# Fitting a helical minibinder to a putative Zn-binding protein

How can helices grip a surface of short strands and loops, where small hydrophobic patches alternate with charged groups and exposed backbone? The binder has to cover the greasy parts without depriving the polar ones of hydrogen-bond partners. The target is a putative Zn-binding protein involved in type VI secretion, from Yersiniaceae, and the sequence may be one domain of it.

Target: MTKPIIVLGDKTDHGGVVTTACSGFKSQGSLVACEGDTVVCPQHGTTVIIGHAQGFSVGGKNVAREGDQTSCGARLIARHYSLSSGR

Starting 90-residue binder: SKNRMIGFLEFMVRSARSSLEGVSEFDEITKEFIEILKNADSADEAKRELRKALKEYKDKYAGNPEVENVVYVLGAFYEMVEAGLFPDDD

The predicted pose of the binder on its target:
Amino acid sequence: MTKPIIVLGDKTDHGGVVTTACSGFKSQGSLVACEGDTVVCPQHGTTVIIGHAQGFSVGGKNVAREGDQTSCGARLIARHYSLSSGR
Amino acid sequence: SKNRMIGFLEFMVRSARSSLEGVSEFDEITKEFIEILKNADSADEAKRELRKALKEYKDKYAGNPEVENVVYVLGAFYEMVEAGLFPDDD
């Protein structure tokens, strides 16, 4: 099973939110987050996505997928999201 | 508290600017969203007015994926408020 990718605006299990997607790469209009992108965590402040050696890469950085960790230990949660169908 | 919500929202907007500053509507939408929060008289009013604003943005900017990314980030903040991540400290 391939884990879904993480995009700008996705959340963590600490209630944090992915706030950057510096790769500039888009998937169906959503900005794809990668290792090193910022997650603003209400518990821990500014944190970053920790990359993994596996998977799809953009510009030499691994694309973030559901379950990947942030530097504060949170786990990323992918959402079914498009503004035409989601909330 | 209201002050924590305002501070966190301003922090989120500052953080998101680097990825979203190319969206010409970014400043207008985020400033309006922050002002709604600042002008609310209670947490319940803030929730109602923020939800209303998000619905209006979704309707107004439907089909514009760059602006929809801004709205998606602000929606995540609203969900934090709805989940009670900013309790009153008094």

All structures and effects described here are model-based predictions, untested by experiment. Each candidate makes replacements in the binder and is compared with the baseline, the best design so far.

Candidate 1. As a result of Y72N, predicted affinity decreases. On helix 4, Y72 lies across target V7, L8, G9, D10 and Y81 and hydrogen-bonds to D10. Asparagine only grazes the surface and loses that bond. Binder N69 gains a bond to the target L31 backbone, apparently too little compensation.

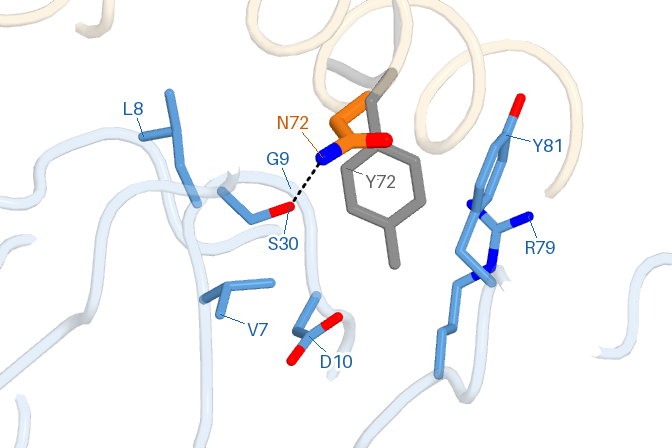
Y72N near target L8, D10 and Y81, with the old side chain gray, the new one orange and target residues blue. The close-ups each come from a single predicted structure, whose polar contacts are dashed; some don't hold up in repeat predictions, and the text doesn't count them.

Candidate 2. For the Y72M and M80N variant, the predicted verdict is an equivalent binder, and the baseline stays. M72 retains packing only against target Y81. On the same helix, N80 gives up target V17 and P42 but hydrogen-bonds to K11 and the G15 backbone. These polar gains may offset the lost packing.

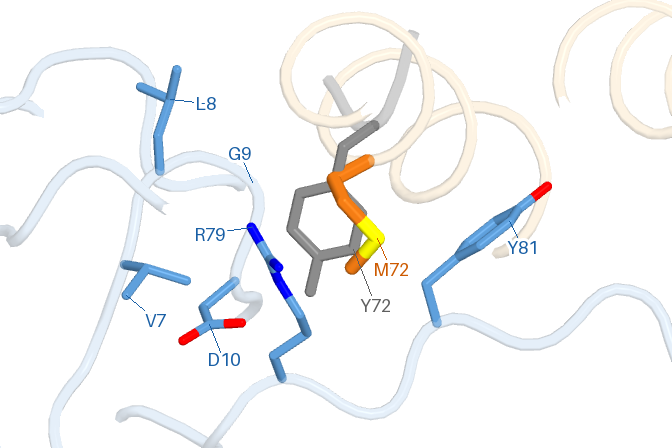
Y72M beside target L8, D10 and Y81.

Candidate 3. With S15G and E68K, the binder is expected to bind far less strongly. No reliable pose emerges. S15, on helix 1, packs against and hydrogen-bonds to target T19, whereas E68 has no steady contact. Glycine removes the hydroxyl and tends to loosen helices, a plausible cause, though E68K may contribute.

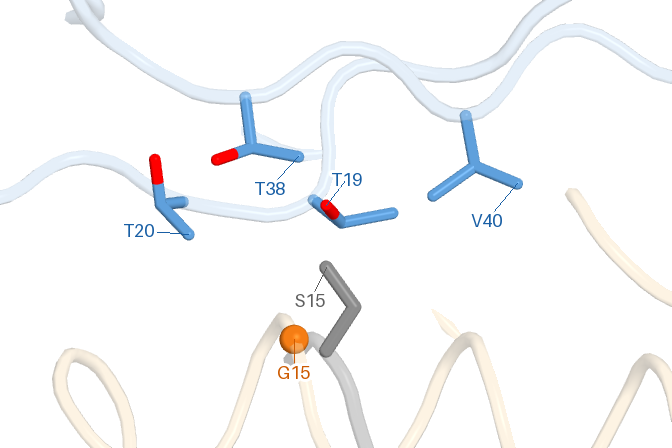
S15G near target T19 and T20.

Candidate 4. As a result of A76I, predicted affinity falls sharply. A76, on helix 4, rests against target V17, and with isoleucine the model cannot place the binder confidently. The likely reading is that a methyl group fits here and a branched side chain crowds the interface.

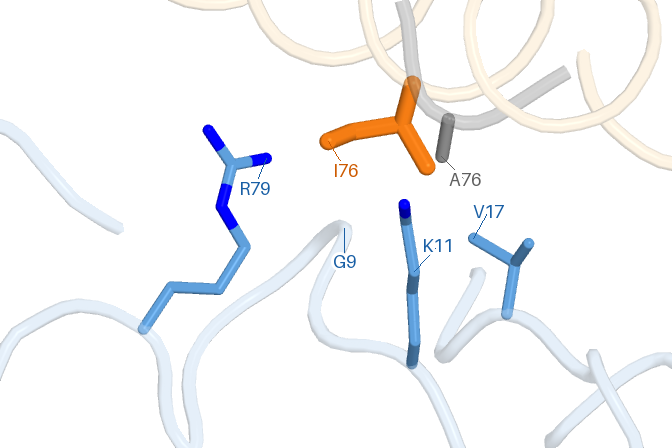
A76I among target G9, K11, V17 and R79.

Candidate 5. The Y72R and V73M variant is predicted to be an impaired binder. R72 packs against target V7 and G9 and hydrogen-bonds to S30 and the L8 backbone, but loses D10 and Y81. M73 merely brushes target L8, where valine packs, and binder S15 loses its packing on target T19. The new bonds seem not to repay the looser fit.

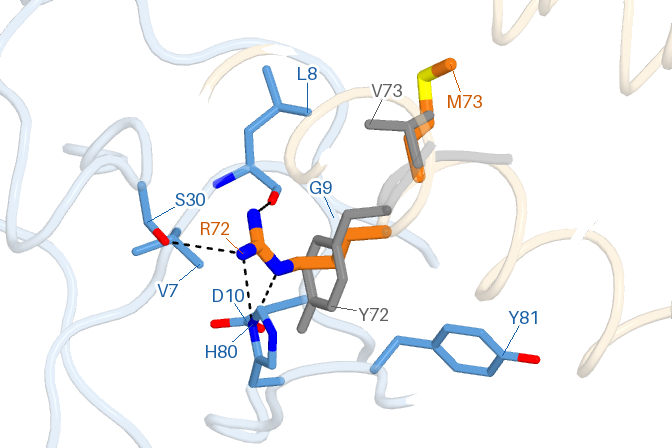
Y72R and V73M near target L8, D10, S30 and Y81.

Candidate 6. Given M12G and Y72T, the binder should bind less strongly, according to the model. Its pose becomes uncertain. Glycine removes the helix 1 side chain covering target V17, and threonine is too short to span tyrosine's patch. Either loss could be responsible.

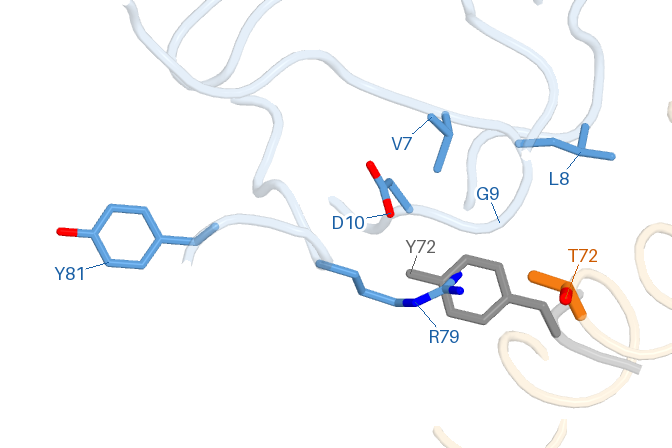
Y72T near target V7, L8, D10 and Y81.

Candidate 7. With F8I, E68I and E79D together, computed affinity decreases. No dependable pose remains. F8, on helix 1, covers target V40, C41 and P42, while E79, on helix 4, forms salt bridges with target K11 and R79. Isoleucine lacks the flat ring and aspartate has less reach, but their effects cannot be separated from E68I.

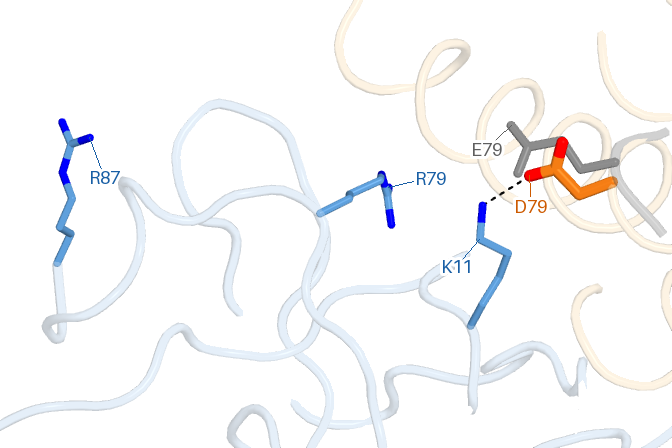
E79D beside target K11, R79 and R87.

Candidate 8. For R51A with P65S, the predicted verdict is an improved binder, and both enter the baseline. Position 51, on helix 3, has no steady target contact before or after. On helix 4, P65 skims target G29, and serine skims both K26 and G29. Such faint contacts do not explain the gain.

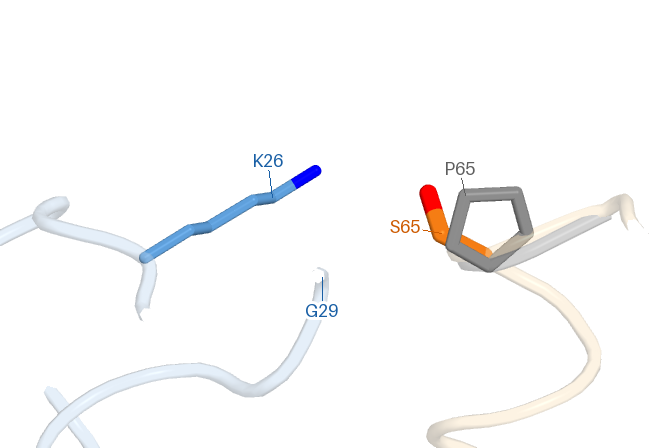
P65S near target K26 and G29.

Candidate 9. Carrying F11Y, L20Q and G75H, the binder is predicted to bind much less strongly. On helix 1, Y11 keeps phenylalanine's packing against target V40 and G45 and adds hydrogen bonds to T46. Q20, however, barely reaches target L8, which binder S19 also stops packing against. Position 75 still only grazes target R79, while binder Y72 loses its backbone bond to that residue. Weaker coverage of target L8 may outweigh the added bonds.

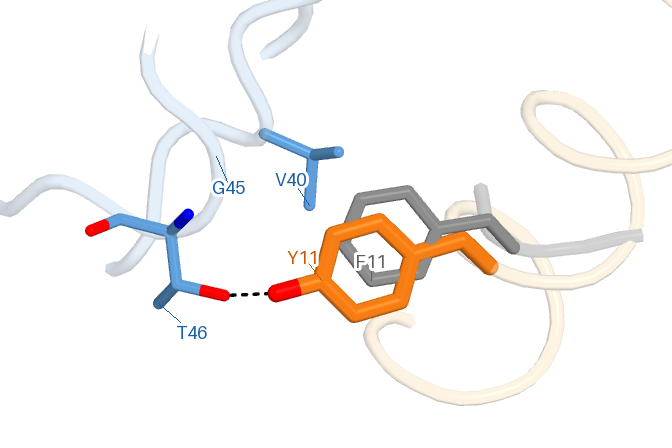
F11Y beside target V40, G45 and T46.

Candidate 10. As a result of M12I and S19Q, predicted affinity increases, and both are carried forward. I12 touches target V17 more lightly than methionine does. Q19, on helix 1, preserves serine's contact with target L8 and its bond to the A21 backbone, while adding packing against T20 and A21. Glutamine's reach is the likelier explanation, though neither replacement is tested alone.

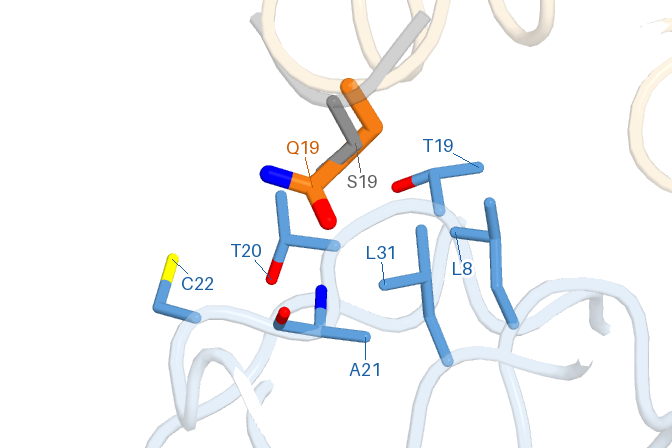
S19Q near target L8, T20 and A21.

Candidate 11. The F8M, I12N and K58W variant is modelled as a severely impaired binder. It finds no convincing pose. The ring over target V40, C41 and P42 is gone, and a polar amide replaces the isoleucine near target V17, both plausible costs. K58, on helix 3, has no steady contact in this baseline, leaving tryptophan's role unclear.

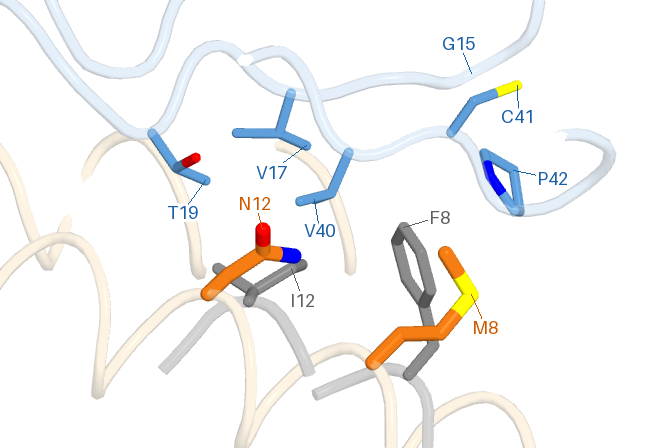
F8M and I12N, laid onto the earlier design's pose, near target V17, V40 and P42.

Candidate 12. With L20I and Y72D, the binder is expected to bind far more weakly. I20 loses leucine's contact with target L8, as does binder Q19. D72 forms a salt bridge with target R79 but gives up tyrosine's broad packing and hydrogen bonds. Charge pairing seems a poor substitute for so much lost contact.

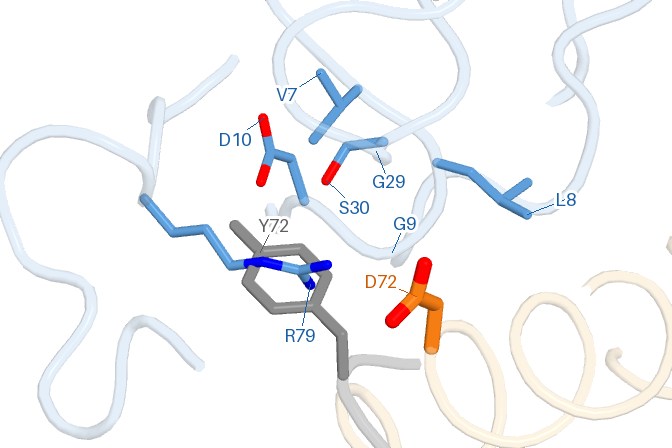
Y72D near target L8, D10 and R79.

Candidate 13. As a result of L20F, predicted affinity rises, and this becomes the baseline. Phenylalanine packs against target L8, as leucine does, and binder I12 now settles against target V17. The larger ring may cover L8 better and help seat helix 1. Side-chain shape would then also explain why glutamine and isoleucine lose their grip here.

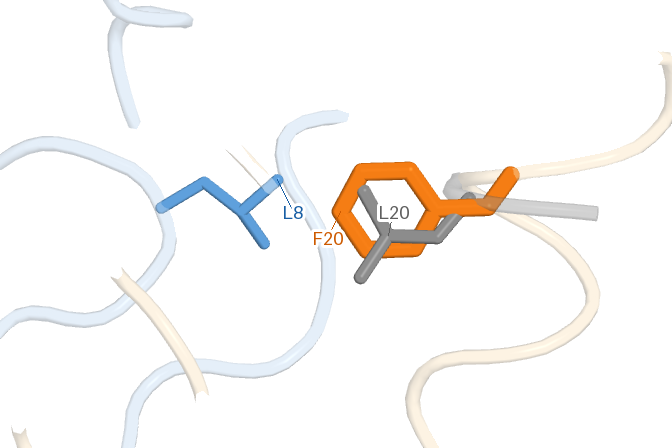
L20F beside target L8.

Candidate 14. For A16D, the predicted verdict is a greatly impaired binder. A16, on helix 1, packs against target T19, and aspartate leaves no trustworthy pose. A carboxylate probably needs more room, and more water, than this close contact allows.

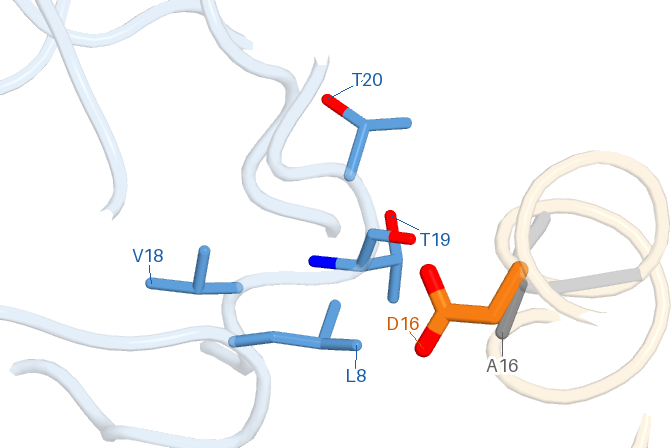
A16D, laid onto the earlier design's pose, near target L8, V18, T19 and T20.

Candidate 15. Edited by A16P and E68I, the binder is predicted to bind much less strongly. Again the model cannot settle on a pose. Proline lacks the backbone NH that a helix needs and may distort helix 1 where it meets target T19. E68 has no steady contact, but its replacement cannot be cleared.

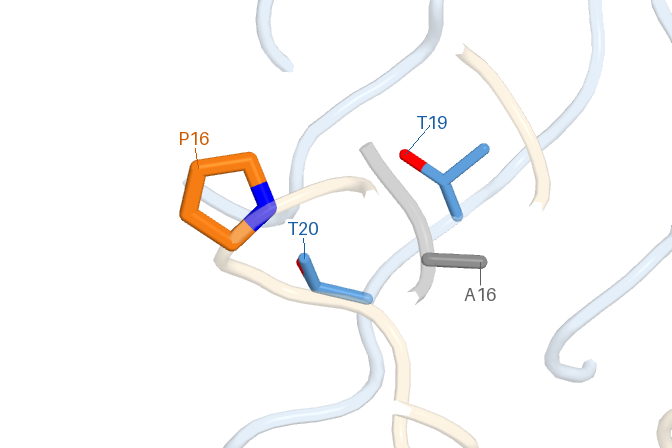
A16P, laid onto the earlier design's pose, near target T19 and T20.

Candidate 16. With F11E, A16S and L37V, computed affinity increases, and all three join the baseline. E11 keeps the packing against target V40, loses G45 and hydrogen-bonds to T46. S16, small and neutral, still fits against target T19, while position 37, on helix 2, stays out of steady contact. The new bond may help, but Y11 also bonds to target T46 in a losing candidate, so credit stays shared.

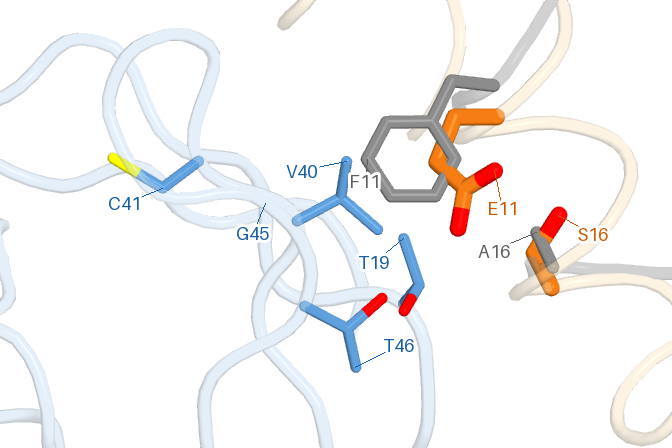
F11E and A16S near target T19, V40 and T46.

Candidate 17. The Q19H and Y72V variant is predicted to be a much poorer binder. H19 packs against target T20, A21 and C22 but loses L8 and the A21 backbone bond. V72 only brushes target L8 and G9, without tyrosine's bonds to D10 and R79. The pose shifts and binder F20 leaves target L8, suggesting that these contacts support one another.

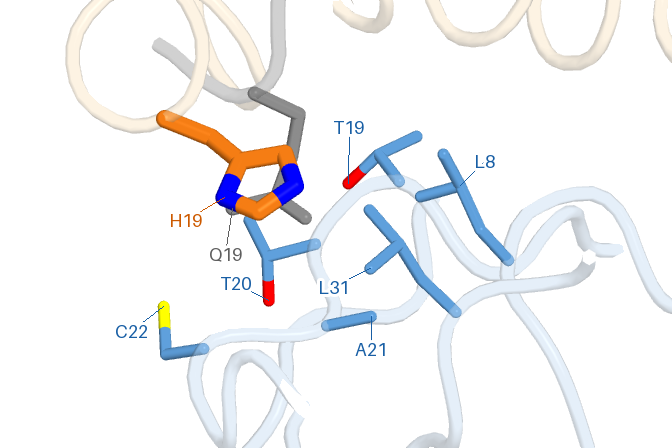
Q19H near target L8, T20, A21 and C22.

Candidate 18. With E11K, K58R and E79R, the binder is expected to bind far less strongly. No credible pose is found. In the baseline, E11 bonds to target T46, K58 now meets target S82 and L83, and E79 pairs with target K11 and R79. Placing arginine opposite those positive charges probably causes repulsion, although the other replacements may contribute.

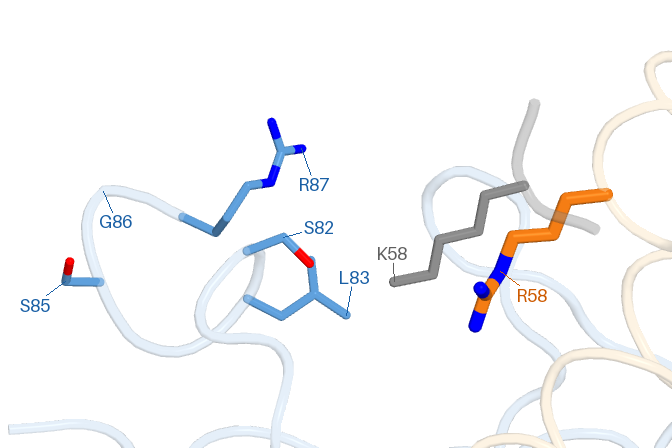
K58R near target S82, L83 and R87.

The best design overall is candidate 16, which carries F11E, M12I, A16S, S19Q, L20F, L37V, R51A and P65S. It has a confidently modelled interface and is predicted to bind far better than the starting design.

Final binder: SKNRMIGFLEEIVRSSRSQFEGVSEFDEITKEFIEIVKNADSADEAKRELAKALKEYKDKYAGNSEVENVVYVLGAFYEMVEAGLFPDDD

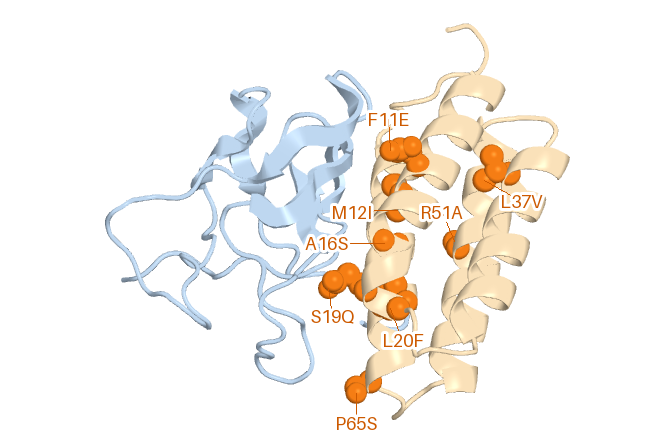
The final complex, with the target pale blue, the binder pale orange and side chains that differ from the start as orange spheres.

On helix 1, the predictions favor hydrophobic cover from F8 over target V40, C41 and P42, I12 over V17 and V40, and especially F20 over L8. Between these, they favor S15 and a small, neutral residue at 16 against target T19, with Q19 reaching the target A21 backbone. E11 supplies a partner for target T46, though its separate benefit is unproven.

On helix 4, they favor Y72, which combines broad packing over target V7, L8 and G9 with bonds to D10 and R79. Only methionine, accompanied by M80N, breaks even there. V73 against target L8, a small A76 against V17 and an acidic E79 facing K11 and R79 complete the core, with N69, M80 and helix 3 residues L54 and K58 adding further contacts.

The clearest things to avoid are isoleucine at 76, aspartate at 16 and asparagine at 72. Evidence from combined replacements also argues against glycine or proline along the contact face of helix 1, losing the ring at 8, and positive charge at 79. Across this site, the predictions favor hydrogen bonds that leave the surrounding packing intact.